The target is a DUF6572 domain-containing protein from Xanthomonadaceae, possibly shown here as just one domain. Its binding site is mostly helical, with hydrophobic L46, I50, L57, L94 and W101 among charged E47, R51, E54, R97 and D104.

Target sequence: MSEFDLDNKHPIPDLGVIDVNSVKKDAGAELHIVIATPLQADERSLERLIRKIEAYLGYIQSDEYSRQCGTPSASTTRIVVDIHPESDRMAFELLSRSRDWVTDNGATLVVAPLDLTPLQ

The binder is a 125-residue nanobody, numbered sequentially along its chain.

Starting sequence: EVQLQASGGGFVQPGGSLRLSCAASGYTFRTSAMGWFRQAPGKEREFVSAISGKDPSITYYADSVKGRFTISRDNSKNTVYLQMNSLRAEDTATYYCAPNPLNDGLRSVSAYYYWGQGTQVTVSS

Modelled complex:
Amino acid sequence: MSEFDLDNKHPIPDLGVIDVNSVKKDAGAELHIVIATPLQADERSLERLIRKIEAYLGYIQSDEYSRQCGTPSASTTRIVVDIHPESDRMAFELLSRSRDWVTDNGATLVVAPLDLTPLQ
Amino acid sequence: EVQLQASGGGFVQPGGSLRLSCAASGYTFRTSAMGWFRQAPGKEREFVSAISGKDPSITYYADSVKGRFTISRDNSKNTVYLQMNSLRAEDTATYYCAPNPLNDGLRSVSAYYYWGQGTQVTVSS
């Protein structure tokens, strides 16, 4: 694991893992990128976001994915970015601009701002 | 993860030629645009050339290199090339390659999020 891949203090702490993998019964998967603290728009943060997405696209093309999730389909394979709503607008813009990149590589990008409503 | 290895630099006299190569490893090279940038000591990194990932016939060049440099790619080898002809002293710099997976803003350094190691080109008599 390279020194760049792990930074426990960063909103994207680990580039080497799939944060959450959720297999659906109707032939699909949701792969979650979890950004639980506000992501800023500094160059390092944007690089980490791009590298995280790239790693997910690599995983869906792997034999491991096929074994765990069955026959992949770009229409049923989703990369879901669960992102802190106070993240910088430029991070949301980068995600919006990344949709075609993700589609061209076999998945659908979904941006899901985290619901920070307190629980009772 | 995309990994980038630029090579082919060297020492050459004015009017000479060099061919730079950038071997990329990674999951999305085939769809990514690729750019060449250069940086001379004490100067900012500047755009040299880029080639679209989706349509390799779409290429861009800085005005200072048009007609002298040619960018190309070979997706079967995950490699982008920069053929540099009619080299001048002002072309002396470290040359870097970088991917642009979004294929947008190909001339802008801000559209390139990480960089390969550079290769030195020195043009001197």

Its CDR1 lies against the target's E54, G58 and N105, its CDR2 reaches the target's D104, and its CDR3 covers much of the hydrophobic surface. Every structure and binding effect described here is computed, and none is measured. Each variant is built on and compared with the reference, the best design so far.

## Variant 1: L102I+D104Y

The L102I+D104Y variant is predicted to bind far worse than the reference. In the binder's CDR3, L102 originally rests against the target's R97, S98 and W101, while binder D104 forms a salt bridge with R97. Tyrosine cannot supply that charge, but the variant has no reliable placement, so its contacts cannot tell us which swap matters.

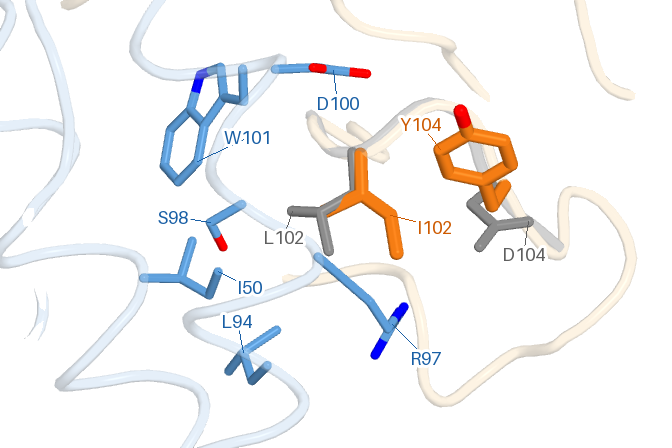
L102I+D104Y laid onto the reference pose near target R97, S98 and W101, with old side chains gray, new ones orange and target residues blue. Here and below, any dashes link polar atoms that lie close in one sampled model; the text counts only contacts that most of the models share.

## Variant 2: T28S+Y114T

If we introduce T28S+Y114T, we see looser predicted binding. In CDR1, serine keeps T28's hydrogen bonds to target E54 but loses the one to W101, along with packing against E54, L57, W101 and N105. In CDR3, threonine trades Y114's packing against target E47, I50 and R51 for a hydrogen bond to E47. Either loss could contribute.

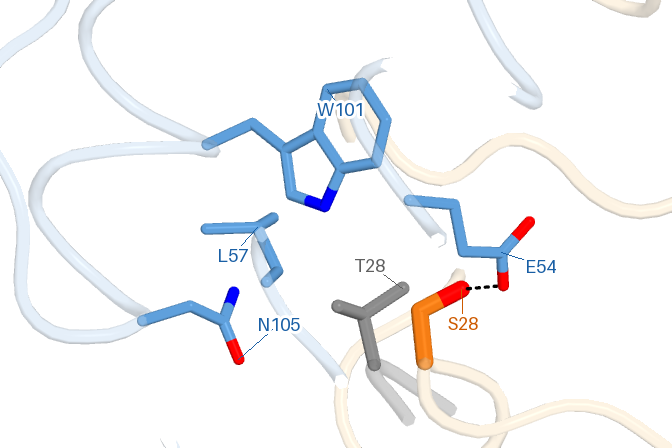
T28S beside target E54, L57, W101 and N105.

## Variant 3: Y114D

The Y114D variant's modelled engagement with the target likely fades. Aspartate gains a salt bridge with target R51, but gives up the tyrosine's packing and sits near the like-charged E54. Binder V2, T28 and Y113 also lose contacts. The new ion pair apparently cannot repay these costs.

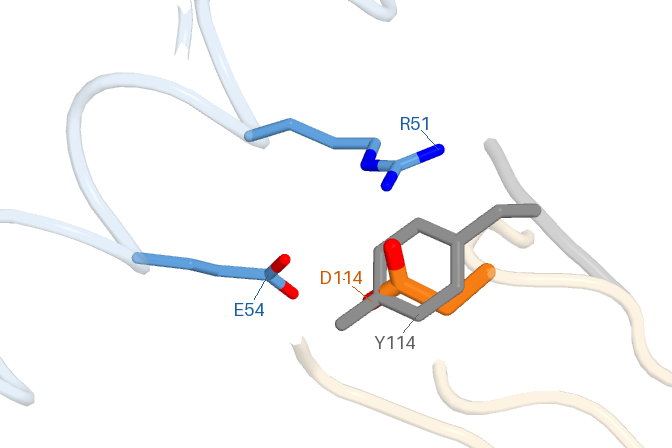
Y114D near target R51 and E54, with the old binder laid onto the new pose.

## Variant 4: L102F+Y113G

Predicted binding by the L102F+Y113G variant trails the reference by a wide margin, and its position on the target is uncertain. The reference's Y113, in CDR3, covers the target's L46, I50 and L94. Glycine leaves no side chain to do so, a plausible cause, although the two swaps are not separated here.

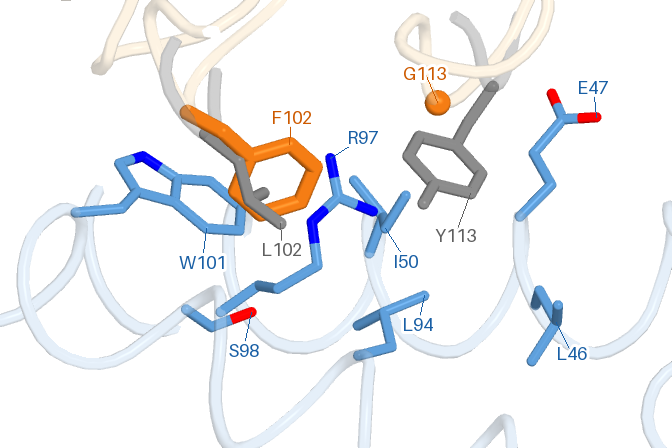
L102F+Y113G with target L46, I50, L94, R97 and W101.

## Variant 5: Y113H

Here Y113H sharply lowers predicted binding, and the model finds no dependable pose. Histidine keeps a ring, but one smaller and more polar than tyrosine's. This lone swap suggests that the patch formed by target L46, I50 and L94 needs a broader, more hydrophobic partner.

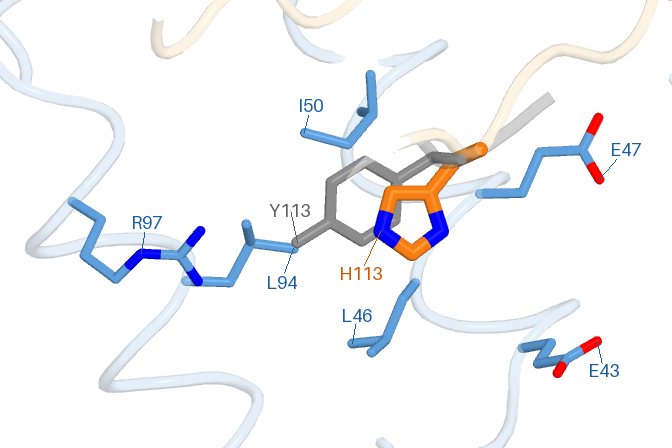
Y113H laid onto the reference pose near target L46, I50 and L94.

## Variant 6: T28H+L102I

For the binder in complex with the target, T28H+L102I is predicted to be roughly affinity-neutral. Histidine loses T28's hydrogen bonds and only grazes target Q61 and N105, while isoleucine keeps just R97 among leucine's partners. Binder Y27 leaves target G58, but new contacts may compensate: binder T31 meets target D104, and binder Y114 meets E54. Since L102I is tolerated here, D104Y becomes the likelier culprit in variant 1.

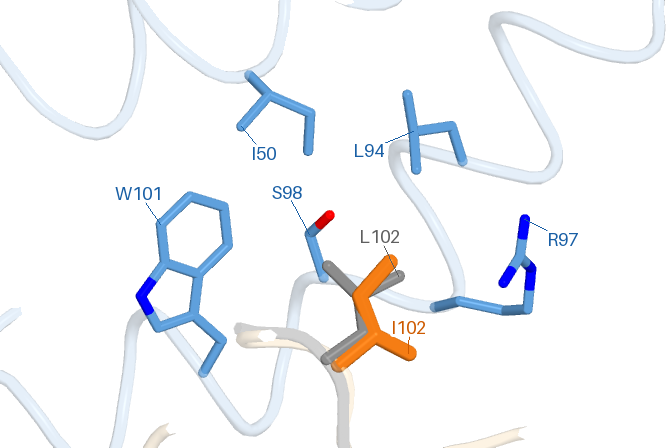
L102I beside target R97, S98 and W101.

## Variant 7: T28I+Y113F

The T28I+Y113F variant is judged about equivalent to the reference in predicted binding. Phenylalanine retains tyrosine's contacts with target L46, I50 and L94, suggesting that the ring matters more than the hydroxyl. Isoleucine gives up T28's hydrogen bonds and merely brushes target W101, while binder Y114 gains contact with E54. The starting design remains the reference.

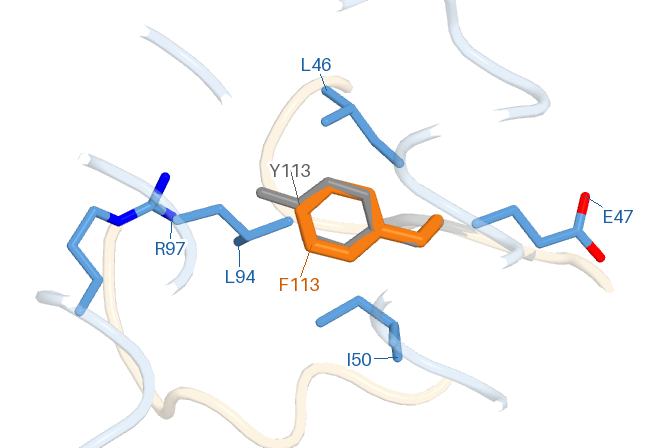
Y113F beside target L46, I50 and L94.

## Variant 8: T28Y+P101W

With T28Y+P101W, we see much looser predicted binding and no trustworthy pose. Binder T28 and P101, the latter in CDR3, both originally touch the target's W101. Two large rings may crowd that spot, and removing proline may relax the loop, but neither explanation is tested alone.

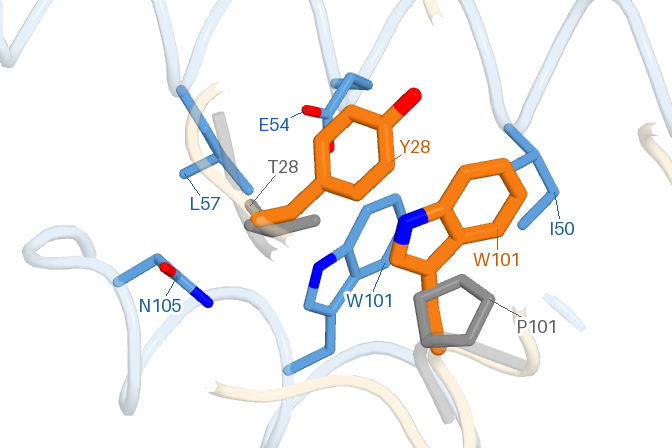
T28Y+P101W laid onto the reference pose near target E54, L57, W101 and N105.

## Variant 9: P101L+Y113R

The P101L+Y113R variant's computed engagement likely fades a great deal, and the binder cannot be placed with confidence. Leucine replaces the rigid proline beside target W101, and arginine puts a charge where tyrosine covers target L46, I50 and L94. The latter mismatch fits the histidine result, though either swap could be responsible.

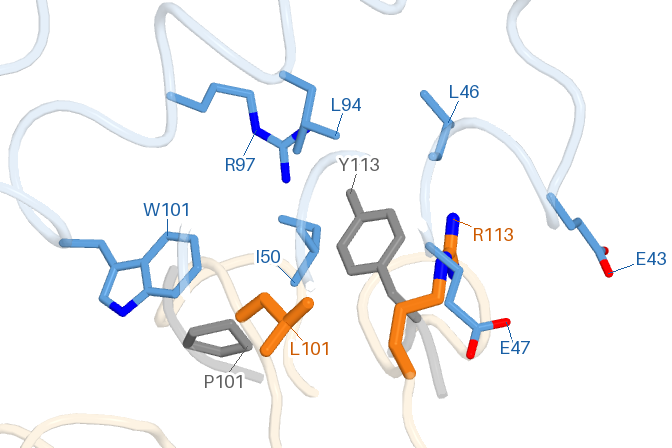
P101L+Y113R laid onto the reference pose near target L46, I50, L94 and W101.

## Variant 10: L102F+Y114L

Predicted binding by the L102F+Y114L variant surpasses that of the reference. Phenylalanine keeps leucine's contacts with target R97, S98 and W101 and also reaches I50 and L94. Leucine at 114 preserves tyrosine's packing against E47, I50 and R51 with less bulk. Fuller hydrophobic coverage may explain the gain, but the credit belongs to the pair, and both swaps enter the reference.

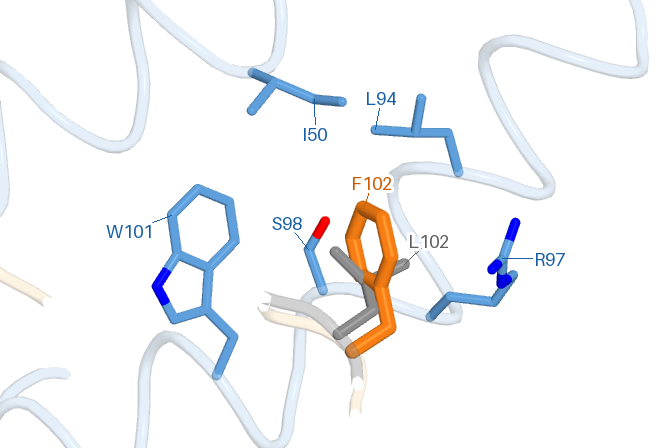
L102F beside target I50, L94, R97, S98 and W101.

## Variant 11: P56G+A111T

Here P56G+A111T raises predicted binding. Position 56, in CDR2, has no lasting target contact before or after, and position 111, in CDR3, only skims target R97 either way. Binder T31 gains contact with target D104, while binder F102 leaves target W101 and binder D104 loses its salt bridge to R97. These contacts do not explain the improvement. Both swaps are carried forward.

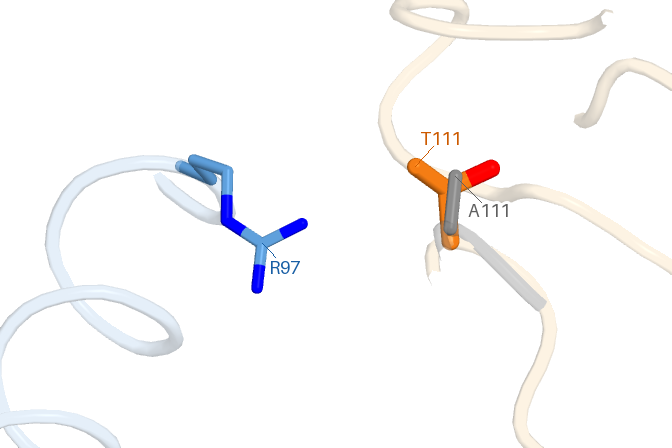
A111T beside target R97.

## Variant 12: Y27W+P101E

The Y27W+P101E pair is predicted to be strongly affinity-reducing, leaving the pose unresolved. The reference's Y27, in CDR1, lies against target E54 and G58 and hydrogen-bonds to E54 through the backbone. Tryptophan may be too large there, or glutamate may be a poor replacement for proline against target W101.

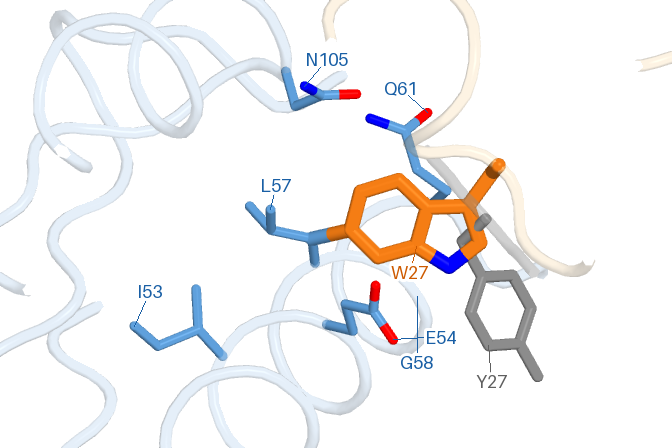
Y27W near target E54, L57, G58 and Q61.

## Variant 13: G26D

The G26D variant is judged far worse than the reference in predicted binding. Glycine in CDR1 hardly reaches target E54, whereas aspartate presses a second negative charge against it. Binder T28 also loses its backbone hydrogen bond and packing with E54, so repulsion probably unsettles this part of the loop.

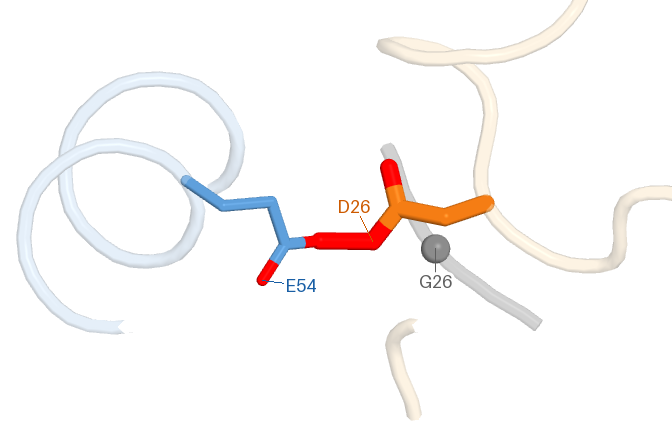
G26D beside target E54.

## Variant 14: L114W

If we introduce L114W, predicted binding becomes much looser. Tryptophan touches the same target residues as leucine, E47, I50 and R51, so its partners do not explain the drop. Binder T31 loses contact with target D104, and binder E1 moves away from target D5, hinting that the bulky ring shifts the fit.

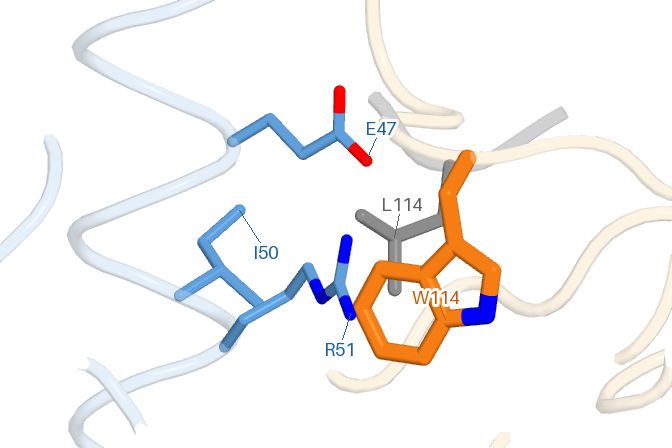
L114W beside target E47, I50 and R51.

## Variant 15: G26Y

The G26Y variant's modelled engagement with the target likely intensifies. Tyrosine turns glycine's glancing contact with target E54 into packing, although binder V2 loses its own contact there. Aspartate also reaches E54, so the benefit plausibly comes from covering it without adding negative charge. The swap is kept.

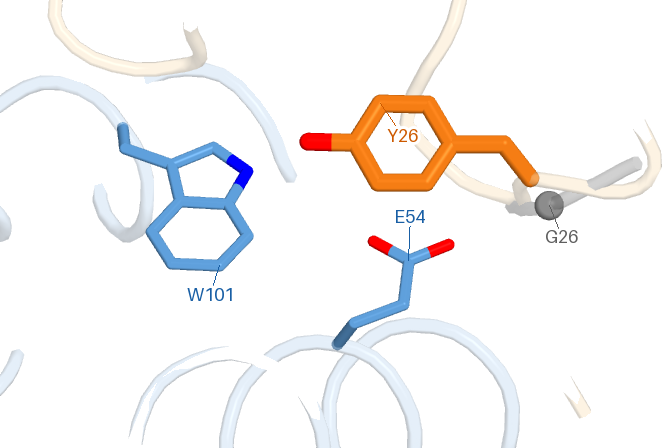
G26Y near target E54 and W101.

The best design overall carries G26Y+P56G+L102F+A111T+Y114L. It has a confidently modelled interface and is predicted to bind far better than the start.

Final sequence: EVQLQASGGGFVQPGGSLRLSCAASYYTFRTSAMGWFRQAPGKEREFVSAISGKDGSITYYADSVKGRFTISRDNSKNTVYLQMNSLRAEDTATYYCAPNPFNDGLRSVSTYYLWGQGTQVTVSS

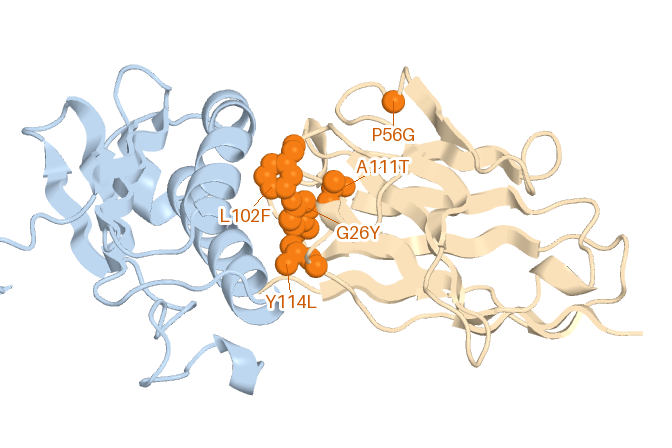
The final complex, with the target pale blue, the binder pale orange and side chains that differ from the start as orange spheres.

## What this target wants

The predictions favor hydrophobic CDR3 side chains over the target's L46, I50 and L94. Binder position 113 suits tyrosine or phenylalanine, while variants with histidine, glycine or arginine there fare badly. Phenylalanine at 102 works well together with leucine at 114, where aspartate and oversized tryptophan are best avoided. Proline at 101 is the cautious choice, although its replacements all come paired with other swaps.

In CDR1, the predictions favor tyrosine at 26 and no acidic side chain against target E54. Binder Y27 and T28 supply hydrogen bonds and packing there, though histidine or isoleucine at 28 is tolerated in combination. Binder T31 and K54 hold polar contacts with target N105 and D104, respectively, and remain untested. The salt bridge to target R97 appears dispensable, and well-fitted packing looks more rewarding than added charge.